Mutations in a minibinder against the repressor YcgE

An arginine, long, flexible and positively charged, stood out from a helix at this site on YcgE, an HTH-type transcriptional repressor from Dermatophilus congolensis. Around it lay two tyrosines, a lysine and short loops containing glycine and proline. Nothing was measured in a laboratory: both the structures and the effect of each change were computed.

Target sequence (possibly one domain of the protein): MKIGDLALRAGVTVKALRYYESLGLLSPGRSENGYRVYSERDFLVTCEIRHLASCGIPPSRVRPFIECLDSGNEYSDDCPEAARLYEETMVEIERVMGELTRRHATLGEHLRRREERRLAAESSSLGD

Starting binder sequence: MSEERRKLIEGIELAEKVRAELLEIRNGSASREEKVRKLAEAQEKQDKVHDAMEFGNSISDPSLEDLKRELLEKLDQYFVLYYGLQAKYVDNQ

Predicted starting complex, target first:
Amino acid sequence: MKIGDLALRAGVTVKALRYYESLGLLSPGRSENGYRVYSERDFLVTCEIRHLASCGIPPSRVRPFIECLDSGNEYSDDCPEAARLYEETMVEIERVMGELTRRHATLGEHLRRREERRLAAESSSLGD
Amino acid sequence: MSEERRKLIEGIELAEKVRAELLEIRNGSASREEKVRKLAEAQEKQDKVHDAMEFGNSISDPSLEDLKRELLEKLDQYFVLYYGLQAKYVDNQ
Repeated sequence: MKIGDLALRAGVTVKALRYYESLGLLSPGRSENGYRVYSERDFLVTCEIRHLASCGIPPSRVRPFIECLDSGNEYSDDCPEAARLYEETMVEIERVMGELTRRHATLGEHLRRREERRLAAESSSLGD
Repeated sequence: MSEERRKLIEGIELAEKVRAELLEIRNGSASREEKVRKLAEAQEKQDKVHDAMEFGNSISDPSLEDLKRELLEKLDQYFVLYYGLQAKYVDNQ
């Protein structure tokens, strides 16, 4: 398929596909007229790039997953290098989750203190 | 200020702007349908985002390495955010 057809099908821009190619992730063939011709493999790789990015692994770091498939493995994450990227990304996510948990607890404490002041003001019968 | 430095700074400003727009989509109370429409609008700006990325990758001047790294990291973060929102609102129905 031509680059425009791949972009439309995969839901990415043409420049995104050119970037993925520059990273060595896509290997299009050439037509007799010199146009890039993308395969079903290129479509599946583009979808994997989008999926991994949605999980926190940007396209610039995806190469180990694609190389794993190109080595004949059934799954892009069968290789130790891909598994290490999962683990690294999970550590980063855990750090953010910890920060968010702490922020949530702080606001919860503020709300509890606010409610205590409100109830005290009502009980002390601010006259009214 | 060199032309390369200026373009890296402009790229960083673009990255911050487009990321802020995506955060507004994520954090806002708009309907799913409106968020999908806003994501399509965000995609129309991605040509400029990729132009900034290509430019940053072309820089070899060691005195610009910190700006280059900042730009490319912010652009990576933008795509992670964008595809996360796509998965949430477009791909997951």

The 93-residue binder met the site with two helices. Helix 2 lay along the target's Thr13, Lys15 and Tyr19, while helix 3 ran from the target's Ser60 to its Arg50. Each variant was made from the running best, initially the starting design, and compared with it. All mutations were in the binder.

1. H50S and Y83L replaced two rings. His50, on helix 2, had rested against the target's Lys15, Ala16 and Tyr19. Tyr83, on helix 3, had packed against the target's Val12, Arg50, Ala53 and Ser54 and hydrogen-bonded to its Tyr20. Computed binding went down sharply, and no reliable pose emerged. The smaller side chains probably left both patches underfilled.

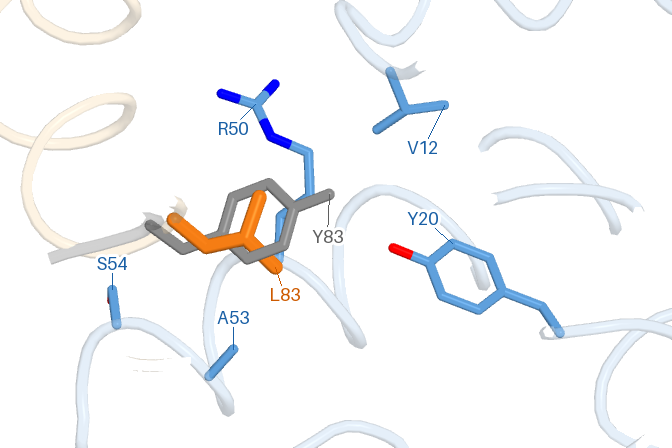
Y83L laid onto the earlier pose, with the old side chain in gray, the new one in orange, and target residues Val12, Tyr20, Arg50, Ala53 and Ser54 in blue. Dashes in these pictures mark polar contacts in a single prediction; only those that persist from model to model count as bonds in the text.

2. This variant combined D51G, F79W and V80S. Asp51 had formed a salt bridge with the target's Lys15, Phe79 had grazed its Ala53 and Pro59, and Val80 had covered its Gly56 and Pro58. The calculation strongly disfavored the combination and could not place the binder with confidence. A lost charge, a bulkier ring and a polar group on a nonpolar patch were all plausible causes.

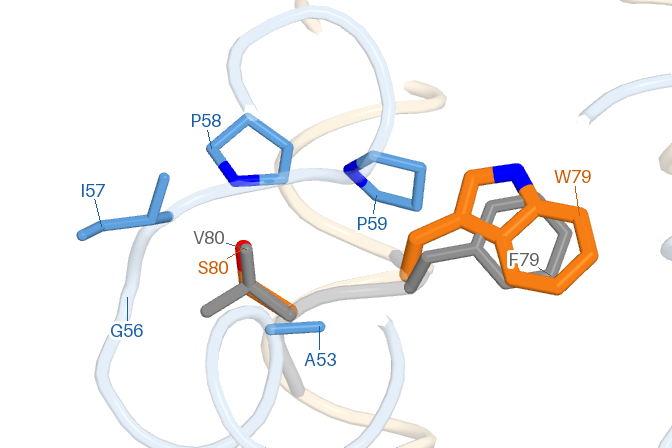
V80S and F79W on the earlier pose, near the target's Ala53, Gly56, Pro58 and Pro59.

3. H50M and Y83M put methionine in place of the histidine facing the target's Ala16 and Tyr19 and the tyrosine bonded to its Tyr20. The pair was predicted to diminish binding greatly, leaving no dependable pose. Flexible chains may have been poor substitutes for flat rings, though neither mutation was tested alone.

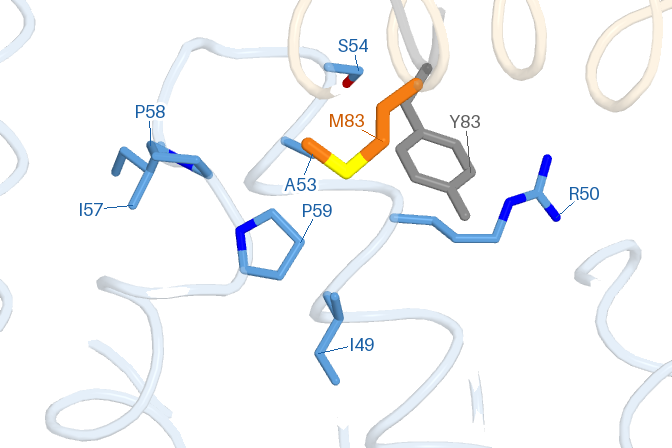
Y83M on the earlier pose, among the target's Arg50, Ala53, Ser54 and Pro59.

4. Q46K, H50D and G84L came together. Gln46 had only brushed the target's Thr13, and Gly84 its Ser54, whereas His50 had packed against three target residues. Computed binding fell steeply, and the binder's position became uncertain. Aspartate may have covered too little of the histidine's patch, or leucine may have crowded the space above the glycine.

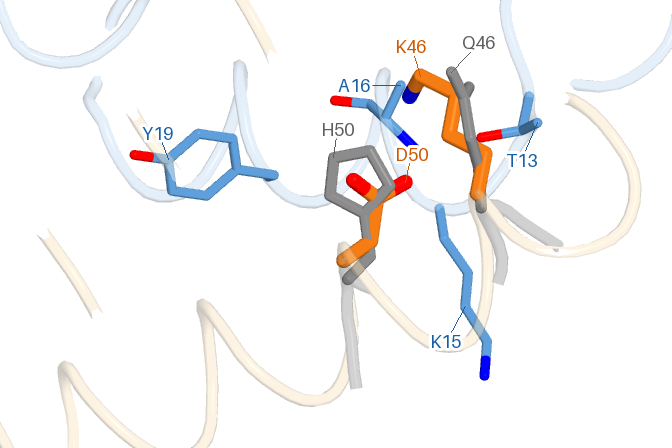
H50D and Q46K on the earlier pose, facing the target's Thr13, Lys15, Ala16 and Tyr19.

5. Q43N shortened a helix 2 glutamine that had touched the target's Thr13 and hydrogen-bonded to the backbone of its Gly11. This was heavily disfavored by the calculation, which gave no trustworthy complex. Asparagine kept the amide but was one carbon shorter, so it probably could not reach the loop as well.

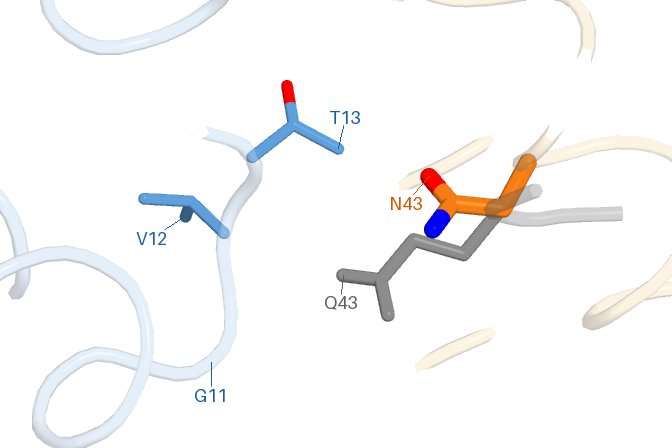
Q43N beside the target's Gly11, Val12 and Thr13.

6. Y82F removed the hydroxyl from a helix 3 tyrosine with no steady target contact. It was predicted to boost binding and became the running best. Phe82 made no steady contact either, but the binder's Gln86 gained hydrogen bonds to the target's Gly11 backbone and Arg50, while the binder's Tyr83 stopped packing on the target's Ser54. The benefit seemed indirect, perhaps from a small adjustment in how helix 3 sat.

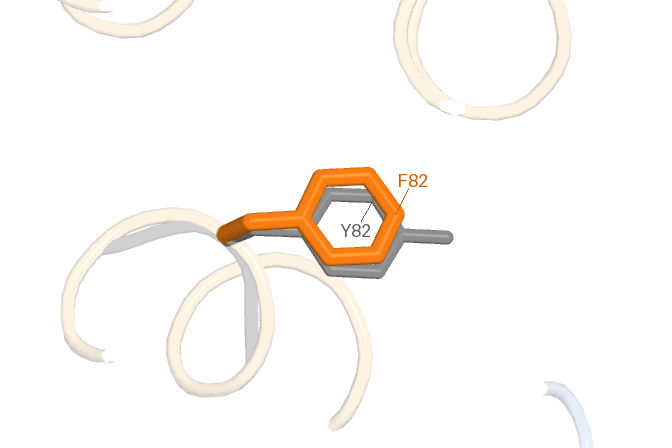
Y82F, with no target residue close enough to be drawn.

7. F79H, Q86R and D91V all changed helix 3. Phe79 had lightly touched the target's Ala53 and Pro59, Gln86 had linked its Gly11 and Arg50, and Asp91 had formed a salt bridge with that arginine. Computed binding dropped a long way, with no credible pose. Adding a positive charge near the target's Arg50 while removing a negative one offered a likely explanation, although the polar histidine may have contributed.

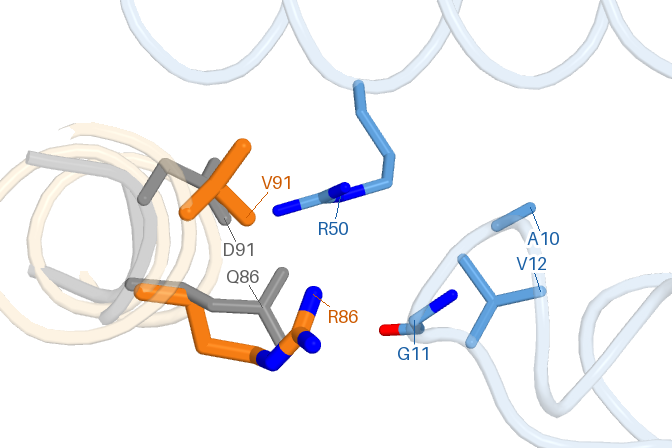
Q86R and D91V on the earlier pose, near the target's Gly11, Val12 and Arg50.

8. L72K put a charge on helix 3, replacing a leucine that had no steady contact with the target. The calculation disfavored it strongly and found no reliable arrangement of the two chains. Existing contacts did not explain this. Lysine may have disturbed the binder's own packing or suited the positively charged site poorly.

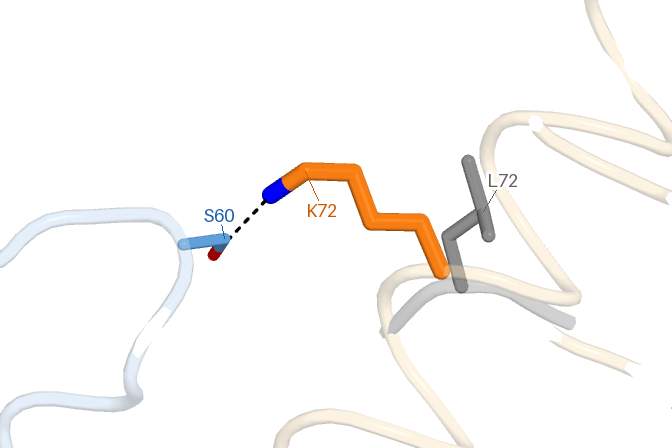
L72K near the target's Ser60.

9. Q43E, D51A and Y83F each altered a polar contact: Gln43 with the target's Gly11 backbone, Asp51 with its Lys15, and Tyr83 with its Tyr20. A large loss of binding was predicted, and the pose was left unresolved. Alanine could not form the salt bridge, nor phenylalanine the hydrogen bond, but the individual costs could not be separated.

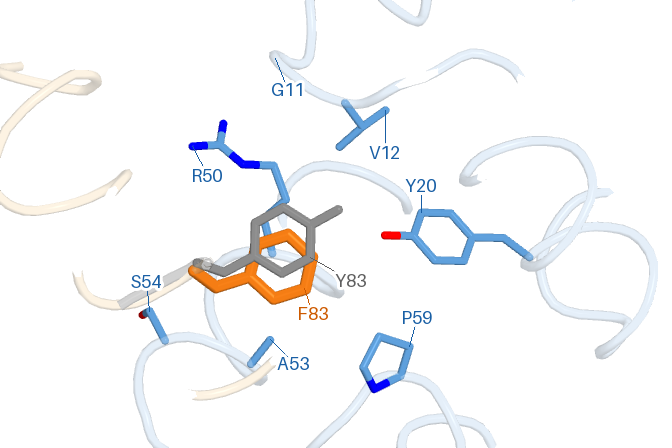
Y83F on the earlier pose, surrounded by the target's Val12, Tyr20, Arg50 and Ala53.

10. Y83F was then made alone. It kept the ring that had packed on the target's Val12, Arg50 and Ala53 and removed the hydroxyl bonded to its Tyr20. Computed binding went far down, without a convincing pose. In this version of the binder, the hydrogen bond probably helped hold the ring in place.

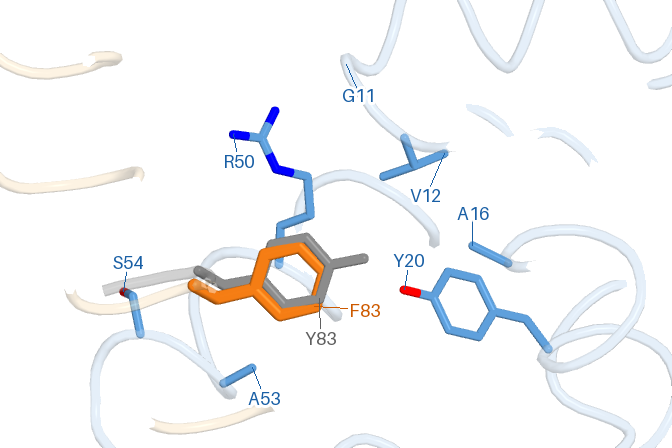
Y83F with the target's Val12, Ala16, Tyr20, Arg50 and Ala53.

11. Y83N, Q86A and A87L changed the ring beside the target's Tyr20, the glutamine bonded to its Gly11 and Arg50, and an alanine that had skimmed its Ser54. The set was strongly disfavored by the calculation, and the binder could not be docked with any certainty. Losing both the aromatic packing and the glutamine's hydrogen bonds probably cost more than a leucine could return.

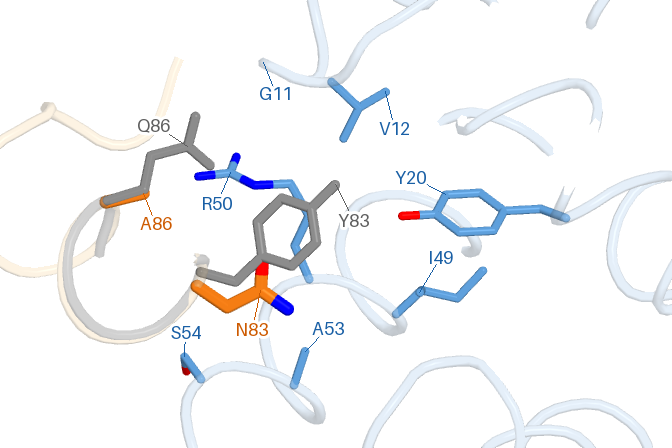
Y83N and Q86A on the earlier pose, near the target's Gly11, Val12, Tyr20 and Arg50.

12. D51K and N57L changed two helix 2 residues, the aspartate paired with the target's Lys15 and an asparagine at the fringe of its Tyr19. They were predicted to diminish binding severely, and no dependable pose remained. Turning a salt bridge into two facing lysines was the likelier cause, though the variant did not isolate it.

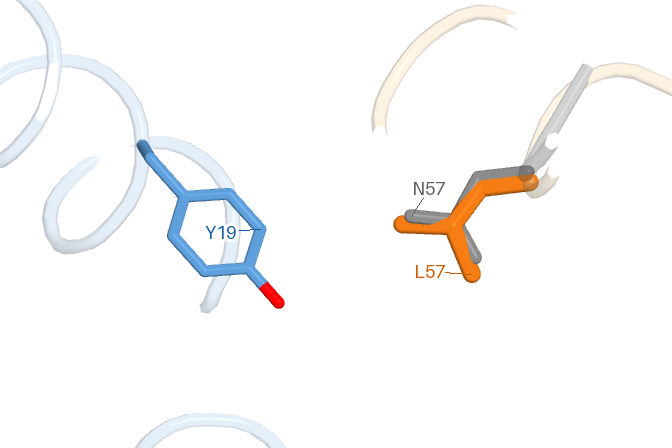
N57L on the earlier pose, beside the target's Tyr19.

13. D91E lengthened by one carbon the acid that had paired with the target's Arg50. Computed binding went down. Glu91 kept the salt bridge, but the binder's Tyr83 lost its hydrogen bond to the target's Tyr20. The longer side chain may have met the arginine in a geometry that unsettled the neighboring contacts.

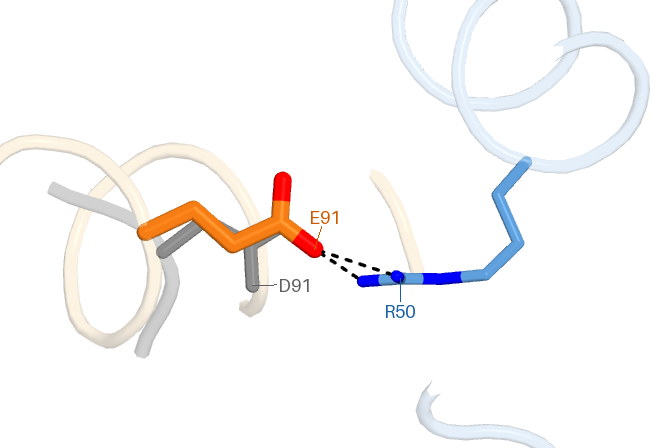
D91E opposite the target's Arg50.

14. D76R reversed the charge of a helix 3 aspartate that had lain against the target's Pro58 and hydrogen-bonded to its Ser60. Predicted binding was greatly diminished, with no reliable complex. A short carboxylate suits a serine at the start of a helix, where backbone amides also offer hydrogen bonds, and arginine probably had the wrong length and charge for that spot.

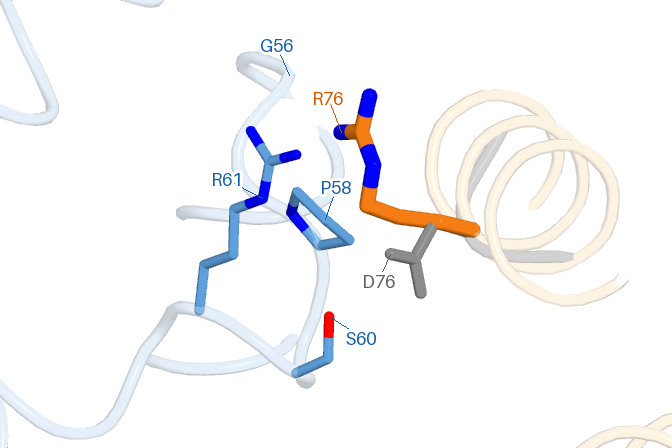
D76R on the earlier pose, near the target's Pro58, Ser60 and Arg61.

15. H50D and M53F replaced two helix 2 residues that had both packed on the target's Tyr19, with the histidine also covering its Lys15 and Ala16. The calculation disfavored the pair by a wide margin and settled on no clear pose. All four variants that replaced His50 had now fared badly, which suggested that its ring mattered, but each had carried other mutations.

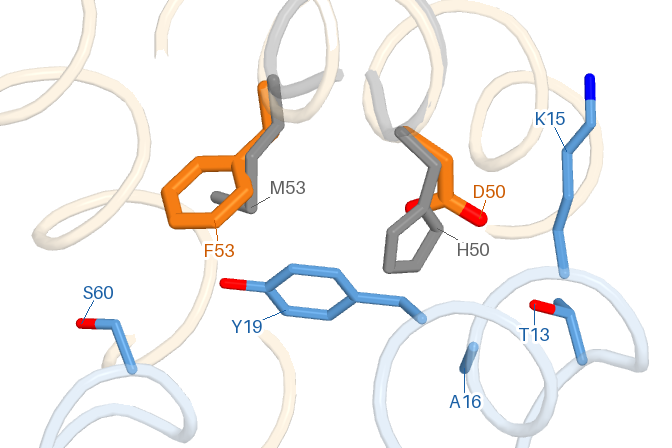
H50D and M53F on the earlier pose, facing the target's Lys15, Ala16 and Tyr19.

16. Q86M exchanged the amide bonded to the target's Gly11 backbone and Arg50 for a nonpolar chain of similar length. Computed binding went down substantially. The binder shifted, Met86 made only glancing contact with the target's Arg50, and the binder's Tyr83 came away from the target's Val12. The position appeared to need hydrogen bonding as well as reach.

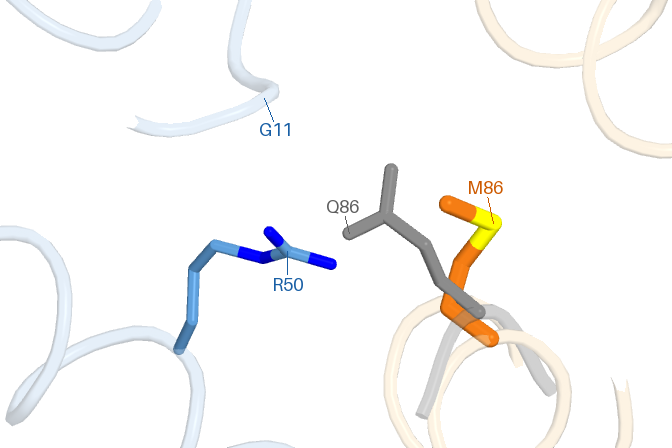
Q86M near the target's Gly11 and Arg50.

17. Y83F was paired with G84P. Tyr83 had packed on the target's Val12, Arg50 and Ala53 and bonded to its Tyr20, while Gly84 had scarcely reached its Ser54. The calculation favored this variant, and it became the running best. Phe83 kept the packing without the hydrogen bond, and Pro84 settled against the target's Ser54. The binder's Asp47 gained a hydrogen bond to the target's Thr13, its Leu72 and Leu75 closed onto the target's Tyr19, and its Gln43 lost the bond to the target's Gly11. Since Y83F alone had been strongly disfavored, the proline made the difference, perhaps by filling a gap and reseating helix 3.

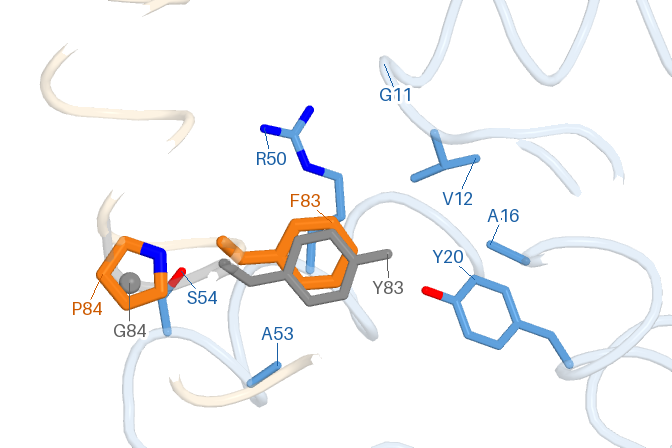
Y83F and G84P with the target's Val12, Tyr20, Arg50, Ala53 and Ser54.

18. D47S, L75K and D91Q were introduced together. Asp47 had bonded to the target's Thr13 and packed on both it and Lys15, Leu75 had rested on the target's Tyr19, and Asp91 had paired with its Arg50. Computed binding plunged, and no pose could be trusted. Removing two acids and adding a lysine probably made a poor match for this basic surface.

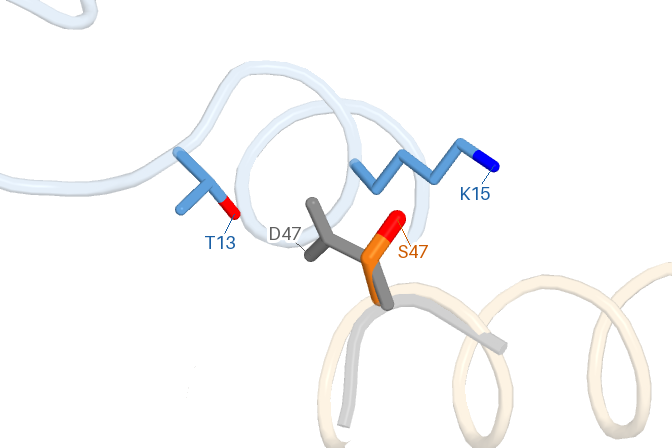
D47S on the earlier pose, beside the target's Thr13 and Lys15.

19. This variant combined M53N, S63E and A87D. Met53 had packed on the target's Tyr19, while Ser63 and Ala87 had no steady target contact in the running best. The mutations were predicted to boost binding, and all three were kept. Asp87 formed a salt bridge with the target's Arg50 and a hydrogen bond to its Ser54. Asn53 only grazed the target's Tyr19, and Glu63 made no steady contact. The binder's Asp76 gained a hydrogen bond to that tyrosine and packing against the target's Ser60. A second acid at the arginine was the most direct explanation, but its contribution was not isolated.

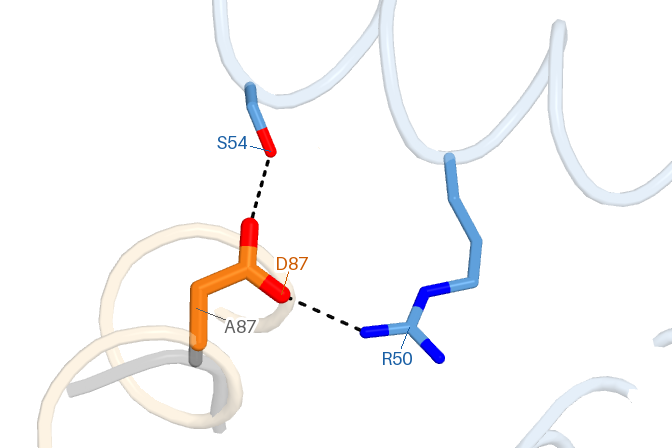
A87D beside the target's Arg50 and Ser54.

Variant 19 was the best design overall, carrying M53N, S63E, Y82F, Y83F, G84P and A87D. Its interface was modelled with confidence, and its computed binding was far above that of the start.

Final binder sequence: MSEERRKLIEGIELAEKVRAELLEIRNGSASREEKVRKLAEAQEKQDKVHDANEFGNSISDPELEDLKRELLEKLDQYFVLFFPLQDKYVDNQ

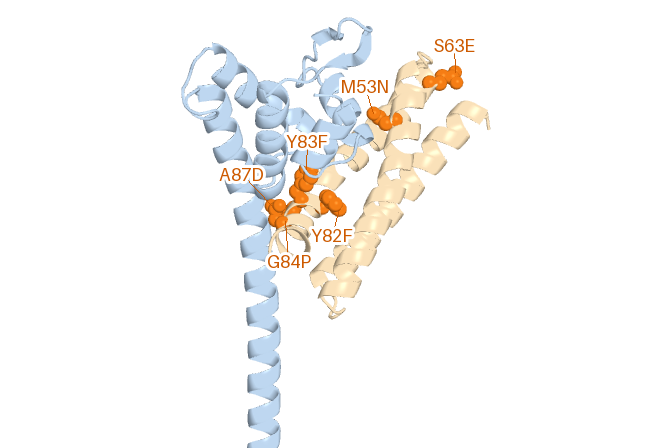
The whole final complex, with the target in pale blue, the binder in pale orange, and side chains that differ from the start as orange spheres.

The predictions favored a binder that met this target's positive charges with acids. In the final model, the binder's Asp87, Asp91 and Gln86 surrounded the target's Arg50, with aspartate preferred to glutamate at 91 and glutamine to methionine at 86. On helix 2, Asp47 bonded to the target's Thr13, Asp51 paired with its Lys15, and Glu54, never varied, paired with its Arg18. Asp76 on helix 3 linked the target's Tyr19 and Ser60.

Between these polar contacts, the favored design used rings and nonpolar side chains. The binder's His50, Leu72, Leu75 and Phe79 enclosed the target's Tyr19, and its Val80 covered the target's Gly56 and Pro58. Binder position 83 appeared to need an aromatic ring against the target's Val12, Arg50 and Ala53, with phenylalanine favored only alongside Pro84. Phe82 was preferred to tyrosine despite making no steady contact.

The calculations argued against adding lysine or arginine at the interface, shortening the binder's Gln43, or giving up its rings at 50 and 83. Much of that evidence came from combined mutations, so it applied most firmly to the single changes L72K, D76R and Q43N.